# Fitting an antibody to the surface of YfcL

The surface covered here on YfcL, a protein from Alteromonadaceae, takes in two helical stretches, the loop between them and the nearby N-terminus. The binder is an antibody Fv, and each design is compared with the best one so far, called the reference. Every structure and binding outcome below comes from computation, not from measurement.

Target sequence: MTEQQFIAYIEEIEQHFHQTVAEGSEQELFVSSYLNGHFDLMVSRALNLGIYSTEALDKAVRESLQQAFDNKELEPDDQQQVIRLWQRLNP

Starting antibody: VH: EVQLVESGGGLVKPGGSLRLSCAASGFTFSDYNMHWVRQTPEKRLEWVATIDPSGSTTYFPDSVKGRFTISRDNAKNSLYLQMNSLRAEDTAVYYCARQGGSDGEEPTPVMIVWGQGTTVTVSS VL: DIVMTQTPLSLSVTPGQPASISCKSSQRVLEIFEETFLNWYLQKPGQSPQLLIYYVSKRASGVPDRFSGSGSGTDFTLKISRVEAEDVGVYYCMQHDESQITFGGGTKVEIK

This is the structural model for those sequences.
């Protein structure tokens, strides 16, 4: 896709994160903020490399999350909530 | 066919300035990251600058940062390199190069299409 | 900055014999998006550089299968199983991290 299309896709996902800050429960804020950190890092790397692919970004976010889960950063229930959120934002 | 043609090279004195141009054809220029790469007389390849498709984001190595500016005019399918405060070590053949893109055949980030080069000589 | 060191600096090869070129980086080459960002270019005499191998081991379009790439981390290798006269030129490895691009010093391949 074009850079403009890729940025528009990113901004749509960022709007969901912003809405959760305004409207979310404590648990929703925690899960959303955790995912947002991984998402933002992968977006920054994709843009720096000139990789404008939502498929590549999805794989990178999932890999980044899996590495963090393997390091036991989150309880299994929280891990599942993060994965479900990503699937909802990126079907 | 996909082509990149550099121009604007020449002889310039140390401390001088020069502007290179790269004319692009055969593809949608505004979709691609573009680069300048130089080849020294010793045949070393050195990356010089990168610009994103919109022209809003640029990258440079420390050796030219602050002295060189990259820009593009997407309406004219043209890429530019403004070189200021030139030094003898800037003597090289300058290539423009197109990065791979979202056309579905080649992944990024790889410089796939190269021009023929334009020669810059910085000498007193 | 990542320094890319190629060895040997030059090779003189009998036609039909194998050739091997080493590229070593001063730091681990970027590995993200399931790919390692180490590439190989060939510059034939009088020509611009052309992409040969990308992502360590993937051949660019039109590149014969006698060319192969391998390696990981800091150590990478380009192999030519049987050198032909058209393979003469200078070979460069290249890495791309998030904001910087670095080429190796080059390896000249010529026929005995």
């Amino acid at each position: 896709m074009t850079e403009q299309q890729f940025i528009a896709y990113i901004e749509e996902i960022e709007q969901h994160f912003h809405q959760t800050v305004a409207e979310g429960s404590e648990q929703e804020l925690f899960v959303s903020s955790y995912l947002n950190g991984h998402f933002d890092l992968m977006v920054s790397r994709a843009l720096n490399l000139g990789i404008y692919s939502t498929e590549a970004l999805d794989k990178a976010v999932r890999e980044s999350l899996q590495q963090a889960f393997d390091n036991k950063e989150l309880e299994p229930d929280d891990q599942q909530q993060v994965i479900r959120l990503w699937q909802r934002l990126n079907p | 066919e996909v082509q990149l043609v550099e121009s604007g090279g020449g002889l310039v004195k140390p401390g001088g300035s020069l502007r290179l141009s790269c004319a692009a054809s055969g593809f949608t220029f505004s979709d691609y990251n573009m680069h300048w790469v130089r080849q020294t007389p010793e045949k070393r390849l050195e990356w010089v600058a990168t610009i994103d498709p919109s022209g809003s984001t640029t990258y440079f190595p420390d050796s030219v940062k602050g002295r060189f500016t990259i820009s593009r005019d997407n309406a004219k399918n043209s890429l530019y390199l403004q070189m200021n405060s030139l030094r003898a070590e800037d003597t090289a053949v300058y290539y423009c190069a197109r990065q791979g893109g979202s056309d579905g055949e080649e992944p990024t980030p790889v410089m796939i299409v190269w021009g023929q080069g334009t020669t810059v000589t910085v000498s007193s | 900055d990542i320094v890319m060191t190629q060895t040997p600096l030059s090779l003189s090869v009998t036609p039909g014999q194998p050739a091997s070129i080493s590229c070593k980086s001063s730091q681990r080459v970027l590995e993200i998006f399931e790919e390692t960002f180490l590439n190989w270019y060939l510059q034939k005499p009088g020509q611009s550089p052309q992409l040969l191998i990308y992502y360590v081991s993937k051949r660019a379009s039109g590149v014969p299968d006698r060319f192969s790439g391998s390696g990981s981390g800091t150590d990478f290798t380009l192999k030519i199983s049987r050198v032909e006269a058209e393979d003469v030129g200078v070979y460069y490895c290249m890495q791309h991290d998030e904001s910087q691009i670095t080429f190796g010093g080059g390896t000249k391949v010529e026929i005995k």

Antibody residues are marked HC for heavy chain or LC for light chain, and are numbered sequentially along each chain rather than by an antibody scheme. The starting antibody is the first reference.

## Design 1: LC Phe33Ile

For LC Phe33Ile, the call is that predicted binding is sharply down. In the reference, this CDR-L1 ring lies against target Arg45, Ala46, Leu49, Ile51, Ala56 and Ala60, bridging both helices. The variant cannot be placed reliably, but a likely explanation is that isoleucine, though hydrophobic, is too compact to span that patch.

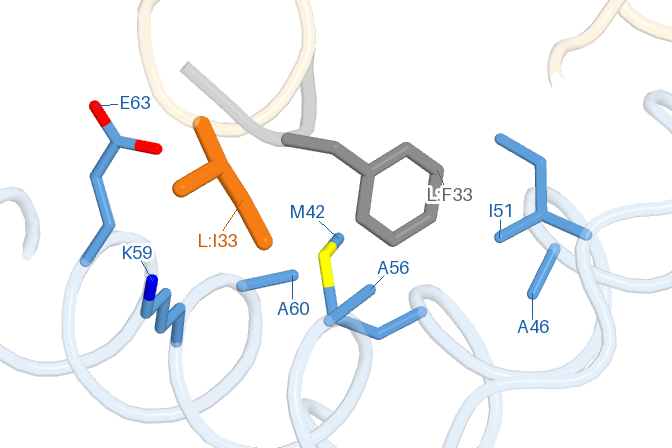
LC Phe33Ile is overlaid on the reference pose, with the old side chain gray, the new one orange, and target residues including Ala46, Ile51, Ala56 and Ala60 blue. Throughout, dashed lines are the polar contacts of just the one model drawn; the text follows the consensus of the predictions, so the two can differ.

## Design 2: HC Ser54Lys

With HC Ser54Lys, predicted affinity falls. The CDR-H2 serine has a backbone hydrogen bond with target Glu3. Lysine might seem a natural partner for that acid, but the variant has no dependable pose, so the contacts leave the loss unexplained.

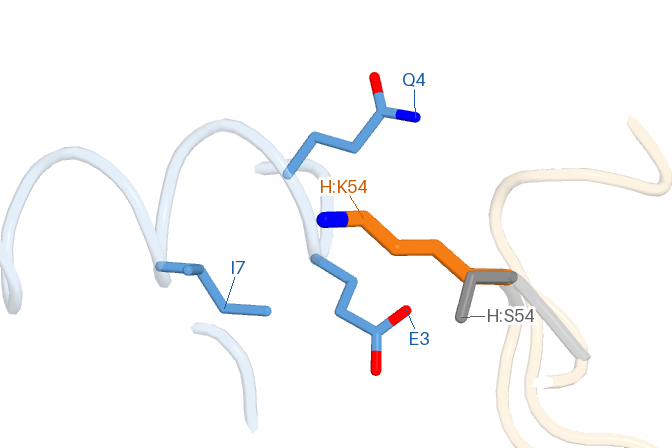
HC Ser54Lys is laid onto the reference pose beside target Glu3, Gln4 and Ile7.

## Design 3: HC Tyr59Asn and LC Phe37Gly

Together, HC Tyr59Asn and LC Phe37Gly are predicted to make the antibody a weaker binder. The CDR-H2 tyrosine rests against target Asn48 and hydrogen-bonds to it, while the CDR-L1 phenylalanine covers target Leu49 and Ile51. Removing both rings probably costs packing, although the new arrangement is uncertain and neither mutation can be blamed alone.

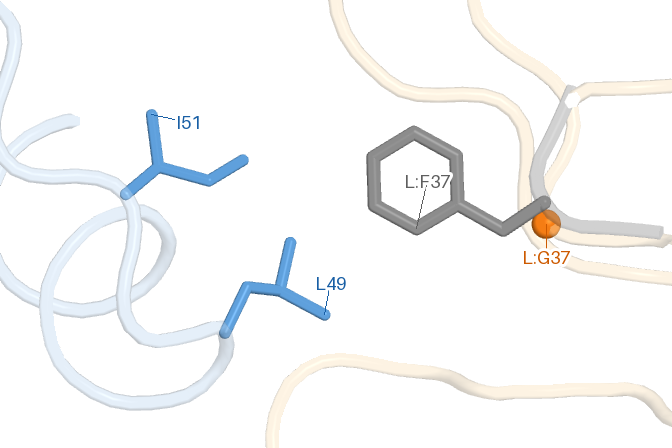
LC Phe37Gly is superimposed on the reference pose near target Leu49 and Ile51.

## Design 4: HC Pro53Asn

Set against the reference, HC Pro53Asn is judged far worse in modelled binding. This CDR-H2 proline nestles against target Glu3 and Tyr52. No trustworthy pose emerges for the asparagine, but a polar, more flexible residue may sacrifice both that fit and the shape of the loop.

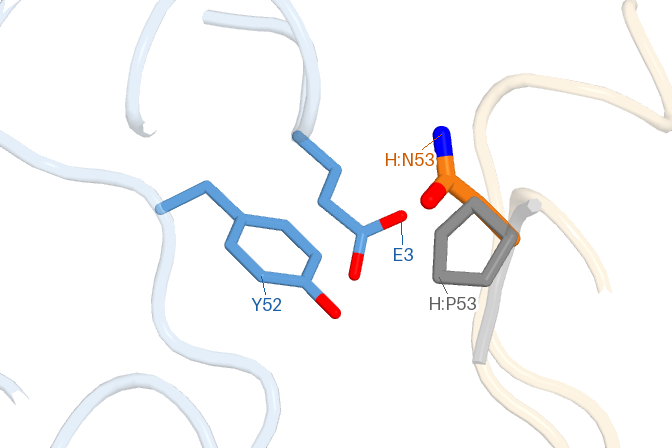
HC Pro53Asn is overlaid on the reference pose with target Glu3 and Tyr52.

## Design 5: HC Ser54Arg

Predicted binding is essentially flat for HC Ser54Arg, so the reference stays. Arginine retains the backbone hydrogen bond with target Glu3 and also leans against that residue, to no evident benefit. Since arginine is tolerated, positive charge alone is unlikely to explain the lysine result.

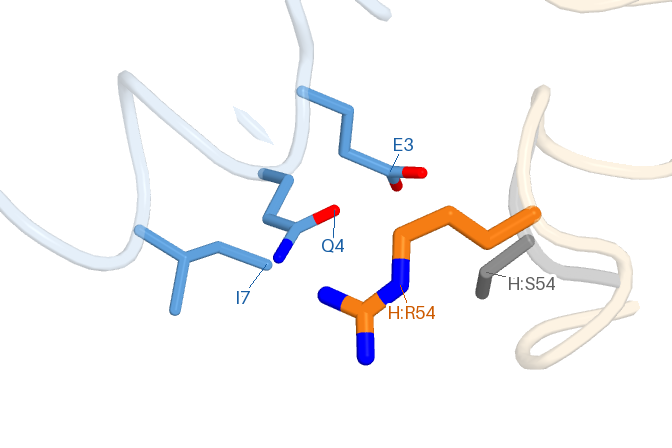
HC Ser54Arg appears beside target Glu3, Gln4 and Ile7.

## Design 6: HC Ser102Met and HC Thr108Glu

With HC Ser102Met and HC Thr108Glu, computed affinity falls steeply. Both original CDR-H3 residues only graze the target, the serine at Met1, Thr2 and Tyr52, and the threonine at Gly50 and Ile51. The variant's placement is unresolved. Methionine might crowd the site, or glutamate might bring a charge too near nonpolar Ile51, but the pair cannot separate these possibilities.

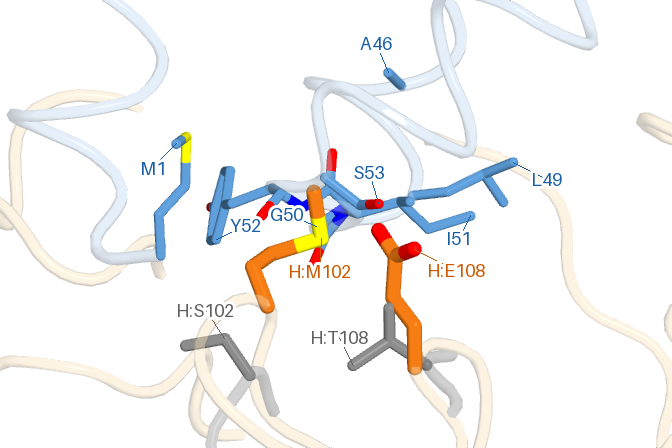
HC Ser102Met and HC Thr108Glu are laid onto the reference pose near target Met1, Gly50, Ile51 and Tyr52.

## Design 7: HC Pro109Trp

HC Pro109Trp is expected to leave the antibody much less potent at binding. The CDR-H3 proline sits against target Leu49 and Ile51, whereas the tryptophan variant yields no convincing complex. There may simply be too little room for an indole ring.

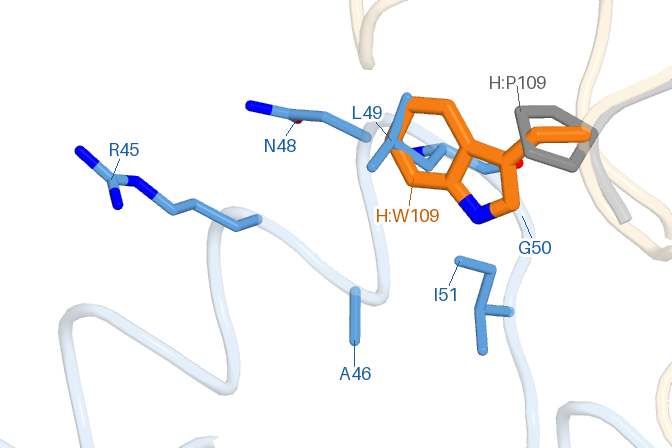
HC Pro109Trp is superimposed on the reference pose near target Asn48, Leu49, Gly50 and Ile51.

## Design 8: HC Pro109Ala

HC Pro109Ala is judged better in predicted binding and becomes the reference. Alanine keeps proline's contact with target Leu49 but loses the one with Ile51, so added packing does not explain the gain. Considered alongside tryptophan, it suggests a tight space where a small residue lets the loop settle.

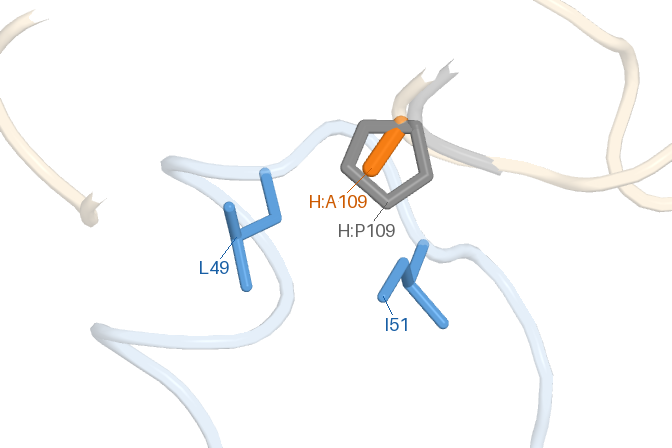
HC Pro109Ala is shown with target Leu49 and Ile51.

## Design 9: LC Ile32Phe

Predicted binding is up for LC Ile32Phe, and the mutation is carried forward. Isoleucine at this CDR-L1 position packs only against target Arg45. Phenylalanine keeps that contact and reaches target Met42, Ala46, Leu49, Ile51 and Ala60. Elsewhere, LC Phe33 gives up target Ala60 and HC Thr108 settles against target Ile51. Broader coverage of the largely nonpolar helical surface plausibly accounts for the improvement.

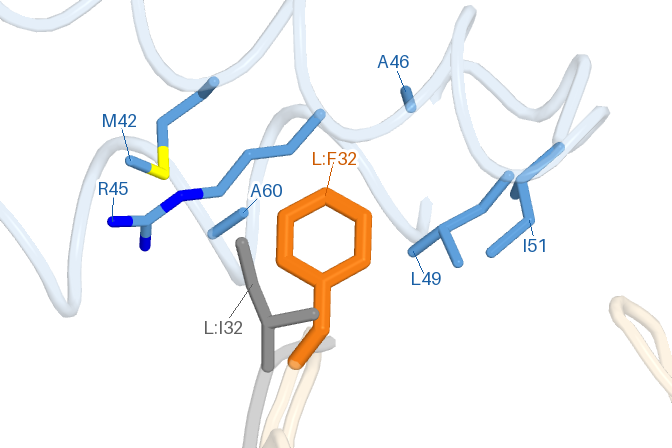
LC Ile32Phe is shown among target Met42, Arg45, Ala46, Leu49, Ile51 and Ala60.

## Design 10: HC Thr108Leu

With HC Thr108Leu, modelled affinity rises, making this the new reference. Both side chains contact target Ile51, and HC Ala109 loses its packing against target Leu49. The benefit may lie in the quality of the contact, since leucine offers Ile51 a larger hydrocarbon surface with no hydroxyl to bury.

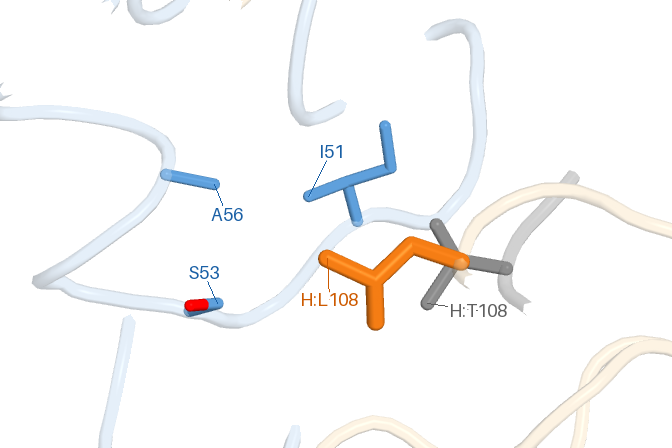
HC Thr108Leu appears with target Ile51, Ser53 and Ala56.

## Design 11: HC Ser102Val

HC Ser102Val is expected to leave binding about equally strong, and it is not kept. In the current reference, the serine lies against target Tyr52 and hydrogen-bonds to its backbone. Valine instead forms a backbone-to-backbone hydrogen bond with target Met1, apparently an even trade.

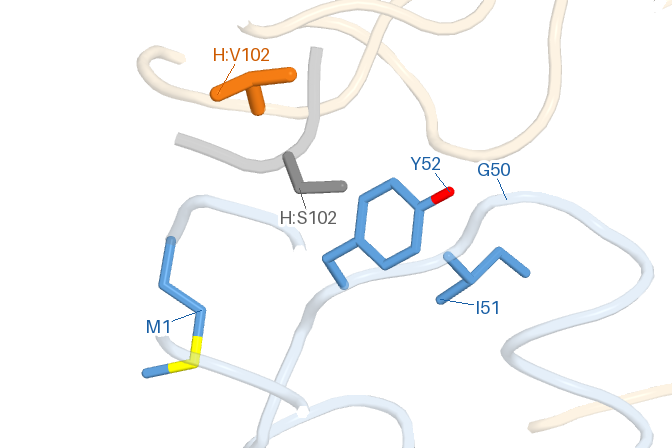
HC Ser102Val is shown near target Met1, Gly50, Ile51 and Tyr52.

## Design 12: HC Ser54Asn and LC Phe32Leu

The combination of HC Ser54Asn and LC Phe32Leu is judged worse in computed binding, so the reference holds. Asparagine hydrogen-bonds to target Glu3, which the serine only brushes in this reference. Leucine retains target Arg45 and Ala60 but loses Met42, Ala46, Leu49 and Ile51.

Meanwhile, HC Ala109 regains target Leu49, and LC Glu34 comes close to the similarly charged target Glu63. Lost aromatic coverage is a plausible cause of the decline, though neither mutation is tested alone.

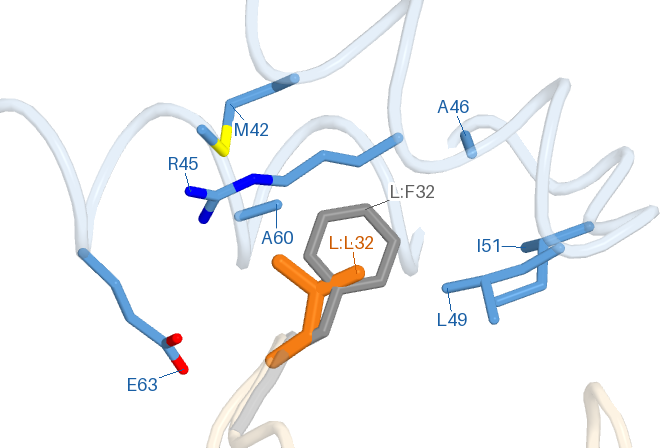
LC Phe32Leu is shown with target residues including Met42, Arg45, Leu49, Ile51 and Ala60.

## Design 13: LC Glu34Gly and LC His96Val

For LC Glu34Gly with LC His96Val, predicted binding is up, and both enter the reference. The CDR-L1 glutamate only skims target Lys59 and Glu63, whereas glycine makes a backbone hydrogen bond to Glu63. In CDR-L3, histidine's packing against target Leu49 dwindles to a glancing contact with valine. LC Phe33 also recovers target Ala60.

Replacing an acid near Glu63 with a hydrogen bond is an appealing explanation, but the credit belongs to the pair.

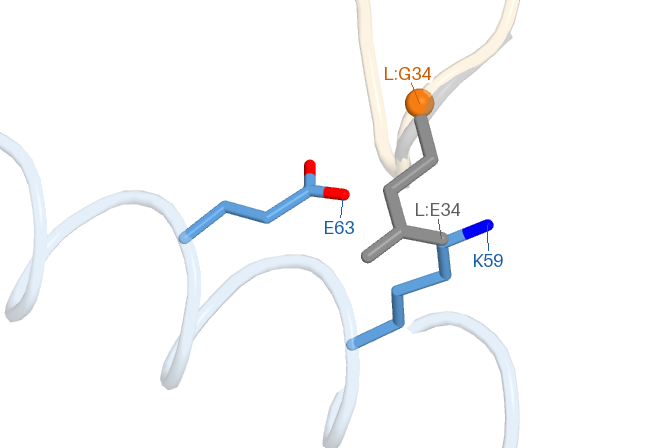
LC Glu34Gly appears beside target Lys59 and Glu63.

## Design 14: HC Asp52Asn and HC Ser102Asp

With HC Asp52Asn and HC Ser102Asp, predicted affinity stays about level, and neither is retained. In CDR-H2, asparagine still packs against target Glu3 and replaces a like-charge encounter with a hydrogen bond. The new CDR-H3 aspartate bonds to the backbone of target Met1 and touches Tyr52, as serine does. It adds packing with target Ser53 but loses the bond to Tyr52's backbone. LC Glu98 also gains a hydrogen bond to target Asn48, yet these shifts bring no clear net benefit.

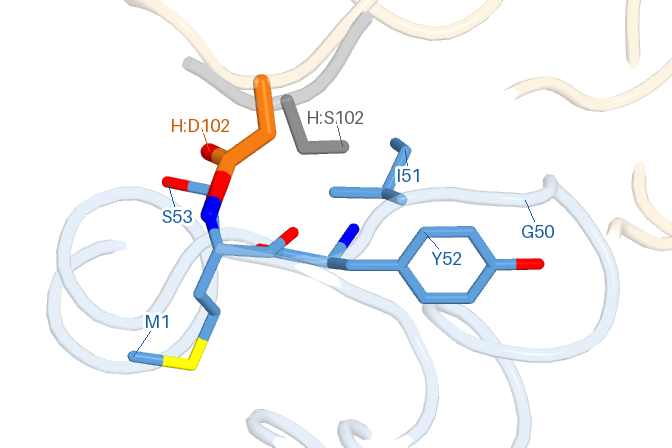
HC Ser102Asp is shown with target Met1, Gly50, Ile51, Tyr52 and Ser53.

## Design 15: HC Asp52Asn

On its own, HC Asp52Asn is predicted to leave the antibody about as potent a binder, so the reference is unchanged. Again, packing against target Glu3 persists and a hydrogen bond replaces the pairing of two acids. The contacts do not explain why this fails to help. The result also suggests that HC Ser102Asp is roughly neutral in the previous design.

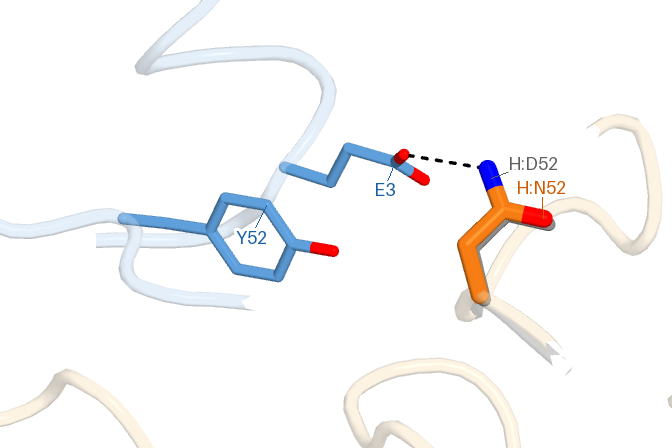
HC Asp52Asn appears beside target Glu3 and Tyr52.

## What YfcL wants from a binder

Design 13 is the best overall, with predicted binding far better than the starting antibody's. It carries HC Thr108Leu, HC Pro109Ala, LC Ile32Phe, LC Glu34Gly and LC His96Val.

Final antibody: VH: EVQLVESGGGLVKPGGSLRLSCAASGFTFSDYNMHWVRQTPEKRLEWVATIDPSGSTTYFPDSVKGRFTISRDNAKNSLYLQMNSLRAEDTAVYYCARQGGSDGEEPLAVMIVWGQGTTVTVSS VL: DIVMTQTPLSLSVTPGQPASISCKSSQRVLEFFGETFLNWYLQKPGQSPQLLIYYVSKRASGVPDRFSGSGSGTDFTLKISRVEAEDVGVYYCMQVDESQITFGGGTKVEIK

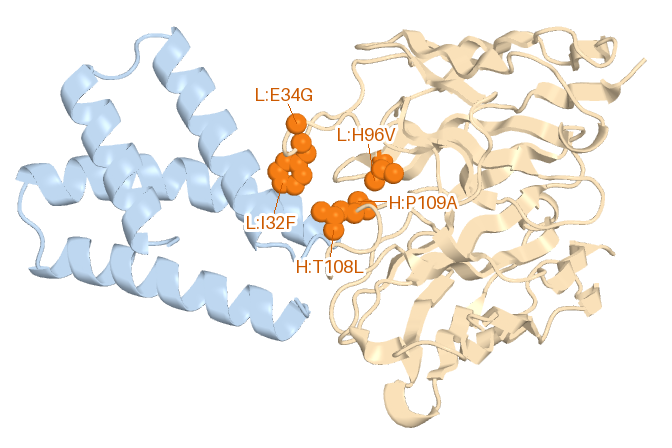
The whole final complex shows the target in pale blue and the antibody in pale orange, with side chains that differ from the start as orange spheres.

The predictions favor broad hydrophobic coverage of target Leu49, Ile51 and the adjoining helices. That means aromatic rings at LC 32 and LC 33, a nonpolar residue such as leucine at HC 108, and a small one at HC 109. Glycine at LC 34, beside target Glu63, is favored in combination with valine at LC 96.

Around this core, the best model keeps HC Pro53 against target Glu3 and Tyr52, and a salt bridge from LC Glu98 to target Arg45. Hydrogen bonds link HC Asn33 to target Tyr52, HC Tyr59 to target Asn48, and HC Gln99 to the backbone of target Leu49 and Gly50. HC 52, HC 54 and HC 102 accept some substitutions without a predicted gain.

The predictions argue against isoleucine at LC 33, asparagine at HC 53, lysine at HC 54 and great bulk at HC 109. They also disfavor removing the rings of HC Tyr59 and LC Phe37 together, or pairing methionine at HC 102 with glutamate at HC 108.